# Mutation Notes: A Minibinder Against a DUF370 Domain-Containing Protein

Target, a DUF370 domain-containing protein from Bacillota (possibly one domain of it): MIVHIGDNISLLKKDILLMLDANTVSKSQDNKKFIENLIKNKSLVNKLDHNTKTYIIALDNSKKSQMAEYKRYKLYGSKISSSSILKRINTNGQDWGKVNG

Binder, the starting 79-residue minibinder: SVSVLPDDEGGYYIIISFKGFPEGLSIPDLLKMREDLEKEFLEKYGINIRISFVNMPEAEEEYVTKEEVREMIKEALAQ

Modelled complex:
Amino acid sequence: MIVHIGDNISLLKKDILLMLDANTVSKSQDNKKFIENLIKNKSLVNKLDHNTKTYIIALDNSKKSQMAEYKRYKLYGSKISSSSILKRINTNGQDWGKVNG
Amino acid sequence: SVSVLPDDEGGYYIIISFKGFPEGLSIPDLLKMREDLEKEFLEKYGINIRISFVNMPEAEEEYVTKEEVREMIKEALAQ
């Protein structure tokens, strides 16, 4: 039940909470601040740069019971668009109707 | 749109994708909506769900409400 998000990173589908277009996030000060706070709280797992197309916010299973908002999550950057990652999730997980084509 | 994927434990992964960039998109609001609906479906219907929200980069702007997401999940689970 995994999905590859690039850079040799694979995530469990059940852990993915949000997949957000990076350009969309950059247009909102509140959302930019949330991302920055995740980084400040050392929740960023990989590297963000100008090629990042998608922010992925996932559960941190090691801290699932913690109540601190930024410490409950892991942040990933992906060079793959959110729509492309969604297609990978749907293809690997077999949504309704795919097989019968 | 909504996609429903069964998990290995009798529950479902529910993927809610919305097109465009909704004005006022709030990461904390989406995370809270996700938590609230996951608790609601477990408590009221006995169904374990995990919700993921996906913002699509291209398309017309679109807003989703908690009520709309609730109805989308109910319809998807009912078939």

## The site

All structures and outcomes here are computed, not measured, and experiments may disagree.

The target's site has a nonpolar centre: L17, L18 and L20 on a strand, F34 and I35 on a helix, and I57. Around it lie Y73 and R72, the basic pair K13 and K14, and a further patch with S82, L86, I89 and N90.

The binder covers the centre with helix 1. Its I27 reaches L18, L20, N31, F34, I35 and I57, and its L31 meets L17, L18, F34 and Y73. Nearby, R34 rests on L17 and E35 forms a salt bridge with R72. The binder's strand 3 runs beside the target's strand, with F53 and N55 pairing backbone to backbone. Y13 and R50 lie near the lysines.

Each trial mutates the template, the best design so far. Try guessing each outcome from the heading.

## Trial 1: F21K, S52Y, M56F

F21K, S52Y and M56F on the target: a probable wash, by prediction. The template stays. In the binder's loop, F21 sits on the target's T24, and K21 nearly loses that contact. On strand 3, the S52 side chain hydrogen-bonds to the backbone of I16; Y52 bonds to the backbone of K13 instead and also touches K13, I16 and I89. F56 keeps M56's contacts with S83 and L86. Gains at 52 may offset the loss at 21.

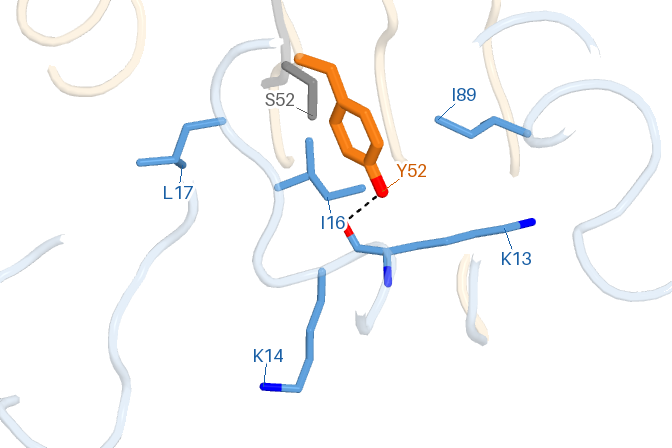
Close-up of S52Y with target residues K13, K14, I16, L17 and I89; the old side chain is gray, the new one orange and the target blue. Throughout, dashed lines are the polar contacts of just the one model drawn; the text follows the consensus of the predictions, so the two can differ.

## Trial 2: Y13D, L31K, R34K

Mutant: Y13D, L31K, R34K; predicted classification: strongly affinity-reducing. The template stays. D13 gains a salt bridge with the target's K13 but gives up M1 and K14. On helix 1, L31 touches L17, L18, F34 and Y73, while K31 keeps only Y73. K34 still reaches L17, yet the neighbouring E35 loses its salt bridge with R72. A likely cost is the charged lysine at 31, which suits a nonpolar surface poorly.

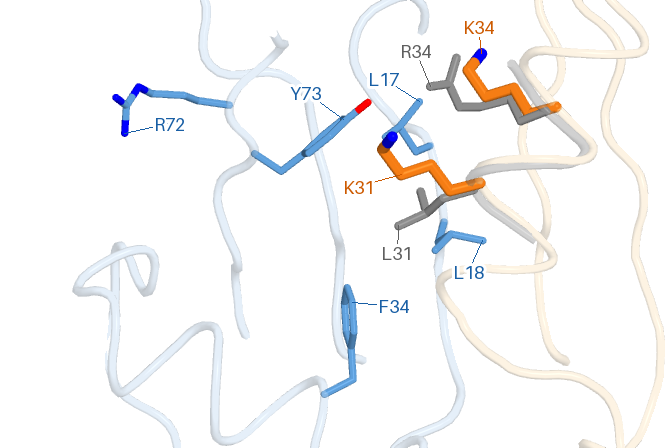
Close-up of L31K and R34K with target residues L17, L18, F34, R72 and Y73.

## Trial 3: I27S, L31V, A76L

I27S, L31V, A76L: a worse binder, according to the model. The template stays. I27 fills the nonpolar centre of the site. S27 keeps the backbone hydrogen bond to the target's N31 and adds another bond to that residue, but of the nonpolar contacts only F34 remains. V31 keeps L18 and Y73 and loses L17 and F34. Position 76 touches nothing on the target before or after. The smaller side chains at 27 and 31 probably leave nonpolar surface uncovered.

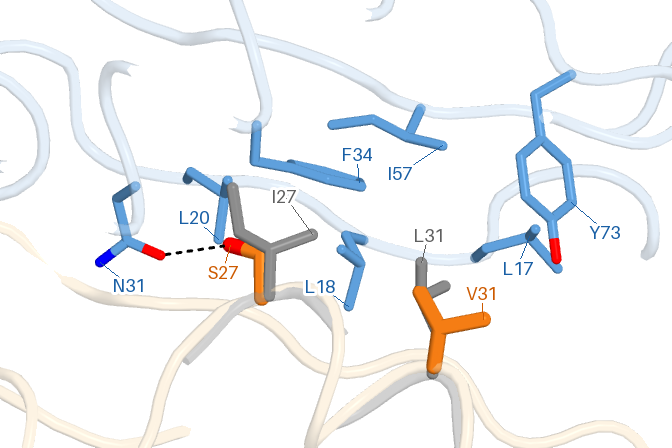
Close-up of I27S and L31V with target residues L17, L18, L20, N31, F34, I57 and Y73.

## Trial 4: L5M, L31E, R34L

The set L5M, L31E, R34L appears detrimental to binding in the prediction. The template stays. M5 finds a contact with the target's W96. E31 forms a salt bridge with R72 and a hydrogen bond with Y73 and still touches L17, but it leaves L18 and F34. L34 has only a marginal hold on L17, which R34 contacts properly. E35 loses its own salt bridge with R72, so the new charge pair may merely replace the old one while nonpolar contact is lost.

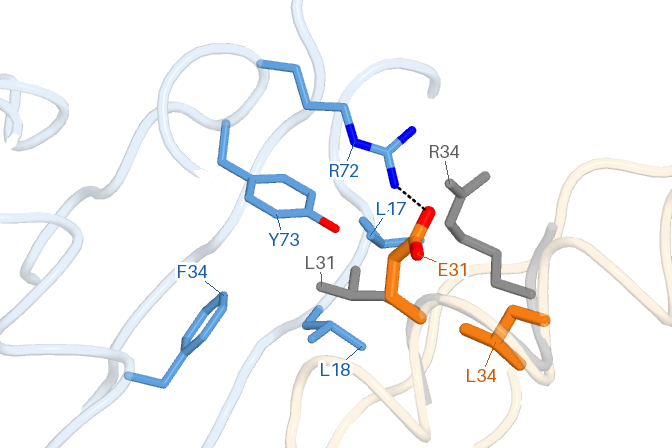
Close-up of L31E and R34L with target residues L17, L18, F34, R72 and Y73.

## Trial 5: N55Y, M56Y, P57R

N55Y, M56Y and P57R on the target: probable impairment, as modelled. The template stays. N55 pairs with the backbone of M19, and its side chain bonds to the backbone of D21. Y55 keeps the pairing and touches L18 and L20, but loses the side-chain bond and T24. Y56 swaps L86 for S82, and R57 is left with a faint contact at D21. Elsewhere, the binder's I15 leaves L86 and L31 leaves L18. Tyrosine's bulk at 55 may be what disturbs these neighbours.

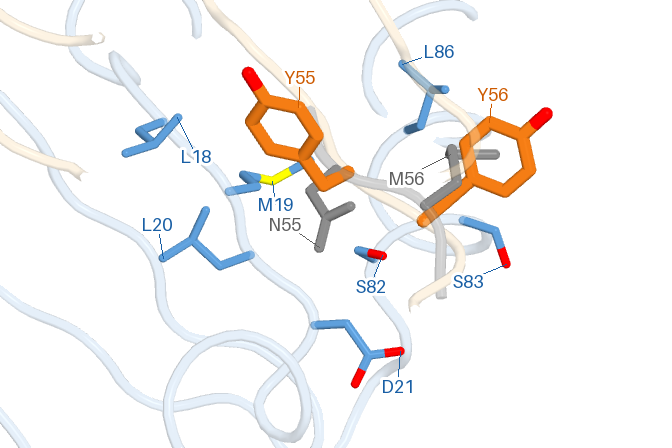
Close-up of N55Y and M56Y with target residues L18, M19, L20, D21, S82, S83 and L86.

## Trial 6: Y13L, F21Y, L30F

Mutant: Y13L, F21Y, L30F; predicted classification: affinity-neutral. The template stays. L13 still touches the target's K13 but no longer M1 or K14. Y21 keeps T24 and gains a hydrogen bond to N31. On helix 1, F30 holds the same contact with L18 as L30, although the binder's L31 and F53 both lose theirs with L18. The new hydrogen bond may compensate for the lost contacts.

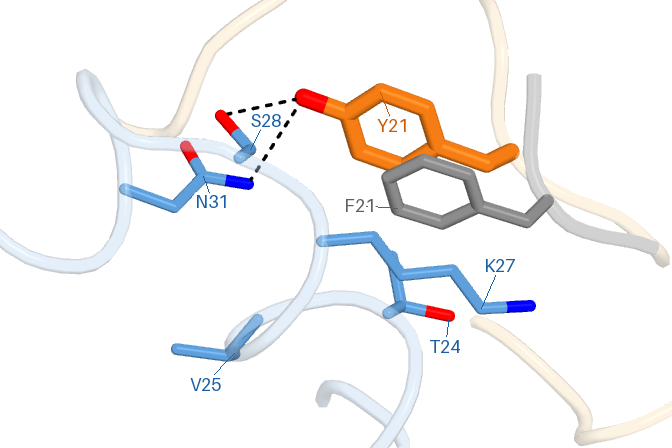
Close-up of F21Y with target residues T24, V25, K27, S28 and N31.

## Trial 7: I27F, R34F, Q79F

I27F, R34F, Q79F: a worse binder, the model predicts. The template stays. The binder's F27 keeps most of I27's contacts and the backbone hydrogen bond to N31, trading I57 for V25. Its F34 gives up the target's L17 for a marginal touch on L18. E35 switches its salt bridge from R72 to K71. Position 79 has no contact with the target either way. Phenylalanine is bulkier than isoleucine and may fit the centre less well.

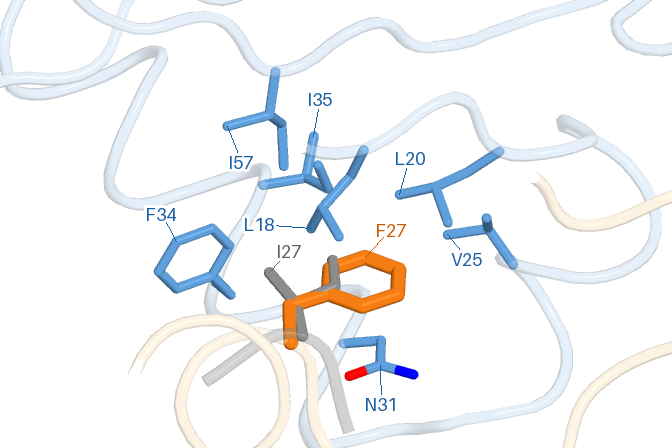
Close-up of I27F with target residues L18, L20, V25, N31, F34, I35 and I57.

## Trial 8: F21K, S52L, N55Q

The set F21K, S52L, N55Q appears inconsequential for binding, as computed. The template stays. K21 again has little hold on the target's T24. L52 loses the side-chain hydrogen bond to the backbone of I16 but touches I16, L17 and L18. Q55 keeps everything N55 does, including the bond to the D21 backbone, and adds backbone pairing with D21. The binder's I27 loses L18. Nonpolar contact from L52 may make up for its lost hydrogen bond.

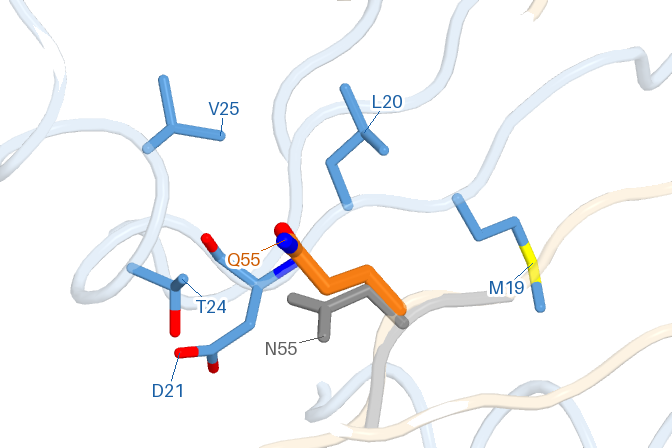
Close-up of N55Q with target residues M19, L20, D21, T24 and V25.

## Trial 9: L25Q, L31N, I51R

L25Q, L31N and I51R on the target: probable impairment, and a large one by prediction. The template stays. The binder's N31 keeps only L18, losing L17, F34 and Y73. Positions 25 and 51 graze the target as lightly as before, so the contacts say little about them. Y13 gains a hydrogen bond to the backbone of the target's K13, while I27 loses L18. Asparagine is polar and shorter than leucine, which probably suits this nonpolar patch badly.

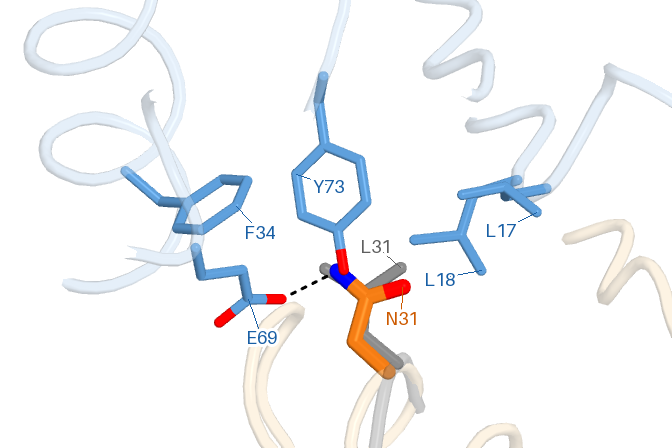
Close-up of L31N with target residues L17, L18, F34, E69 and Y73.

## Trial 10: Y13L, N55S, M56E

Mutant: Y13L, N55S, M56E; predicted classification: affinity-enhancing. This design becomes the template. L13 keeps the target's K13 and drops M1 and K14. S55 loses T24 and the side-chain bond to the D21 backbone, but keeps its pairing with M19 and adds pairing with D21. E56 hydrogen-bonds to S83 and leaves L86. I15 also loses L86, and R50 loses K14. More contacts go than come, so they don't explain the gain, and no single mutation can be credited.

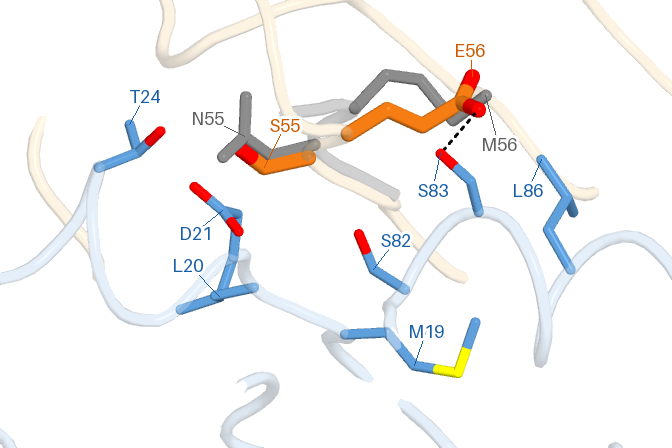
Close-up of N55S and M56E with target residues M19, L20, D21, T24, S82, S83 and L86.

## Trial 11: S3D, S17P, I47K

S3D, S17P, I47K: no change in binding, by prediction. The template stays. On strand 1, S3 only grazes the target's N90, whereas D3 hydrogen-bonds to it. P17 gives up a slight touch on L86, and position 47 is clear of the target throughout. I15 regains L86 and F18 reaches L20, while V54 leaves L86. S55 trades its backbone pairing with D21 for a side-chain bond to the D21 backbone. Gains and losses seem roughly to balance.

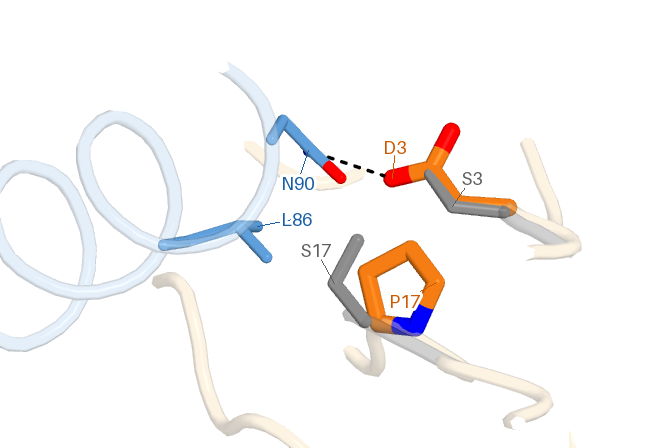
Close-up of S3D and S17P with target residues L86 and N90.

## Trial 12: S3D, L25Q, E61R

The set S3D, L25Q, E61R appears inconsequential for binding in the model. The template stays. D3 again forms its hydrogen bond with the target's N90. Positions 25 and 61 have no lasting contact with the target before or after. One added polar bond at the edge of the site may be too little to shift the prediction.

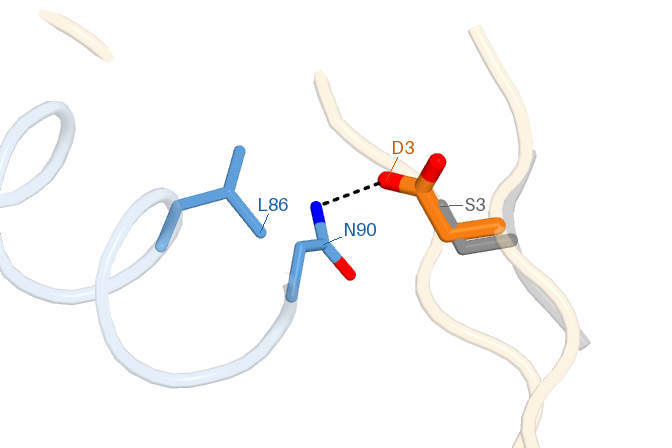
Close-up of S3D with target residues L86 and N90.

## Trial 13: S3D, S17P, L25Q

S3D, S17P and L25Q on the target: probable improvement, by prediction. This design becomes the template. D3 both bonds to and rests against the target's N90. P17 and Q25 make no direct contact. I15 regains L86, F18 reaches L20 and R50 recovers K14, while V54 leaves L86 and S55 loses backbone bonds to D21 and S82. All three mutations appear in the two preceding trials without a gain, so the combination may matter, but the contacts don't settle why.

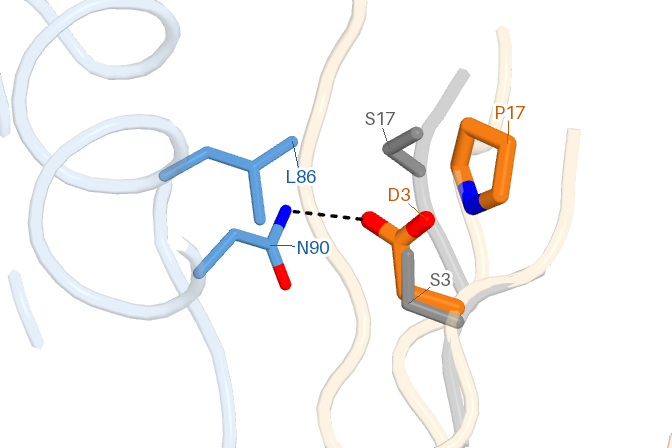
Close-up of S3D and S17P with target residues L86 and N90.

## Trial 14: D3E, F21Y, L31F

Mutant: D3E, F21Y, L31F; predicted classification: strongly affinity-reducing. The template stays. E3 still touches the target's N90 but loses the hydrogen bond. Y21 keeps F21's contacts with L20, T24 and N31. F31 keeps all of L31's contacts and adds I57, yet the binder's L30 and F53 both lose L18. The larger ring at 31 may crowd these neighbours.

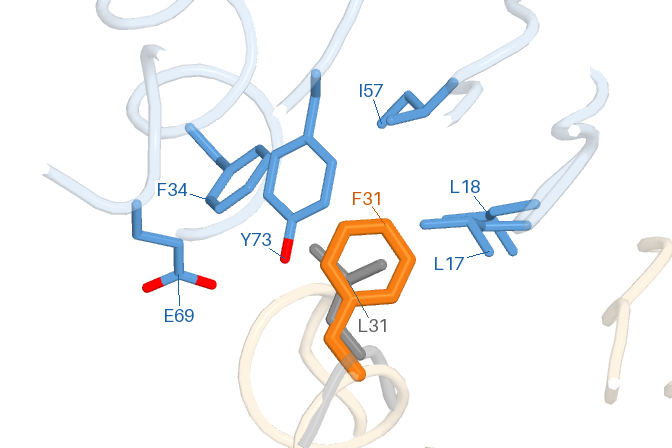
Close-up of L31F with target residues L17, L18, F34, I57, E69 and Y73.

## Trial 15: R50Y, I51Y, F53M

R50Y, I51Y, F53M: a much worse binder, as predicted. The template stays. Y50 still touches the target's K14, Y51 grazes I16 and L17 as I51 does, and M53 keeps both L18 and the backbone pairing with L17 and M19. I15, S52 and V54 even gain contacts, and only D3's hydrogen bond to N90 disappears. The contacts do not account for so large a drop.

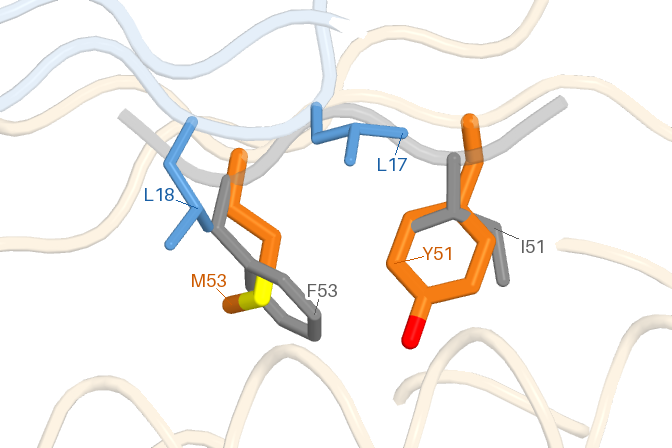
Close-up of F53M and I51Y with target residues L17 and L18.

## Trial 16: S26L, I27M, F53Y

The set S26L, I27M, F53Y appears detrimental to binding, by prediction. The template stays. M27 and Y53 keep every contact of the residues they replace. S26 only grazes the target's D30 and N31, while L26 settles against D30. Gains appear elsewhere, including D8 on M1 and V54 on L86. A nonpolar leucine beside a charged aspartate is a poor match and may contribute.

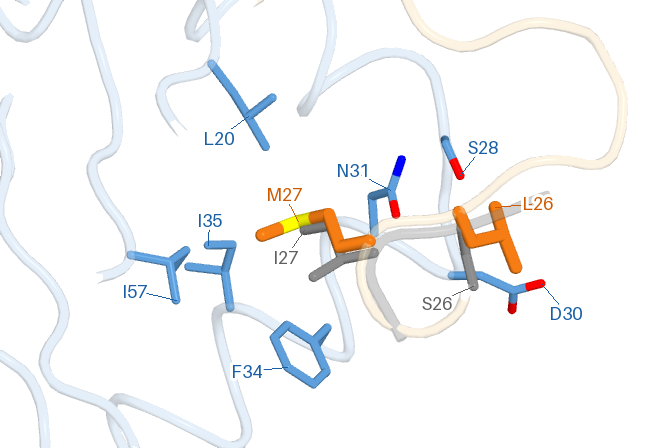
Close-up of I27M and S26L with target residues L20, S28, D30, N31, F34, I35 and I57.

## Trial 17: S26M, I27L, L30M

S26M, I27L and L30M on the target: probable impairment, again large in the model. The template stays. M26 rests on the target's D30. L27 loses I57 but keeps its other contacts and the backbone bond to N31. M30 nearly loses L18, and F18 loses L20. This thinner nonpolar contact probably contributes.

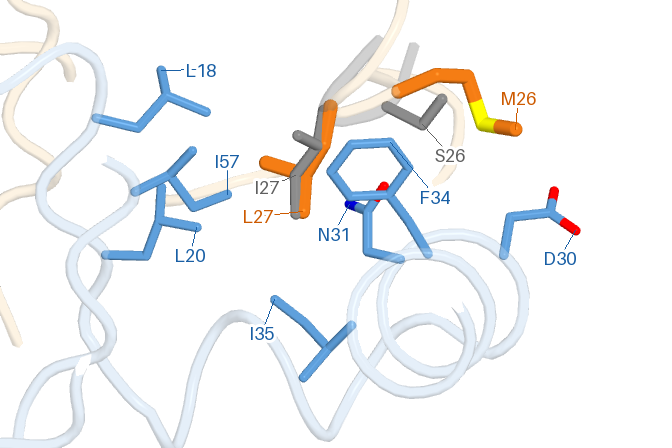
Close-up of I27L and S26M with target residues L18, L20, D30, N31, F34, I35 and I57.

## Trial 18: F21M, F53M, E61K

Mutant: F21M, F53M, E61K; predicted classification: affinity-reducing. The template stays. M21 keeps the target's L20 and T24 but loses N31. M53 matches F53's contacts, and K61 loses a faint touch on K27. Elsewhere F18 leaves L20, I27 leaves L18, and S55 loses its side-chain bond to the D21 backbone. These scattered losses fit a looser interface, though no one mutation can be blamed.

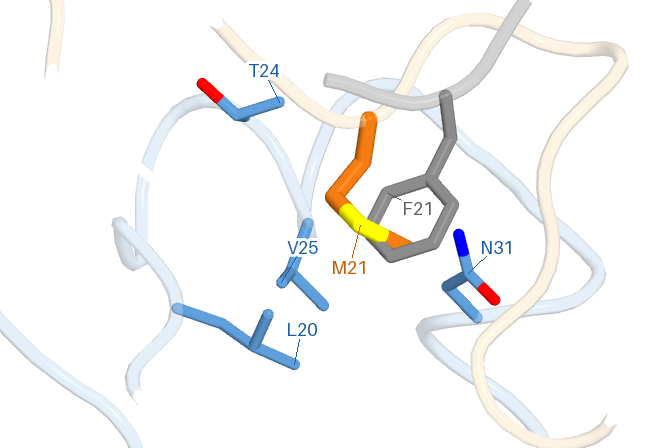
Close-up of F21M with target residues L20, T24, V25 and N31.

## The final design

The best design is the one from trial 13, predicted to be far better than the start. It carries S3D, Y13L, S17P, L25Q, N55S and M56E.

Final binder: SVDVLPDDEGGYLIIIPFKGFPEGQSIPDLLKMREDLEKEFLEKYGINIRISFVSEPEAEEEYVTKEEVREMIKEALAQ

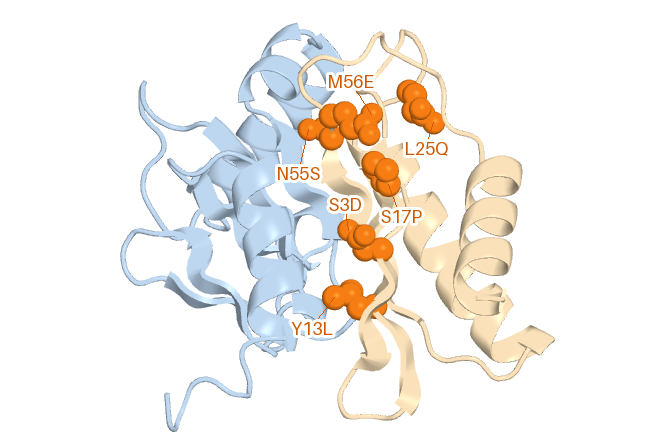
The whole final complex, with the target pale blue, the binder pale orange and the side chains that differ from the start shown as orange spheres.

## What this target wants from a binder

The predictions favor a nonpolar helix face over the target's L17, L18, L20, F34, I35 and I57. Keep isoleucine at 27 and leucine at 31. Serine, phenylalanine, methionine and leucine at 27, and valine, lysine, glutamate, asparagine and phenylalanine at 31, all fall in trials predicted worse, though always with companions. Keep R34 too, with the same caution. E35 deserves protection: every trial that loses its salt bridge with R72 is predicted worse, although 31 or 34 changes each time as well.

On strand 3, F53 and I51 are best left alone, even though the contacts don't show why. Position 55 favors a small or modest polar residue: serine belongs to a predicted gain and glutamine to a wash, while tyrosine belongs to a loss. Glutamate at 56 and leucine at 13 share serine's gain, so their own worth is unproven.

At the edge, aspartate at 3 can bond to N90, but its benefit seems to depend on its company. Positions 21 and 52 tolerate some changes. Avoid charge or excess bulk against the nonpolar centre, and avoid greasy side chains at 26, beside D30.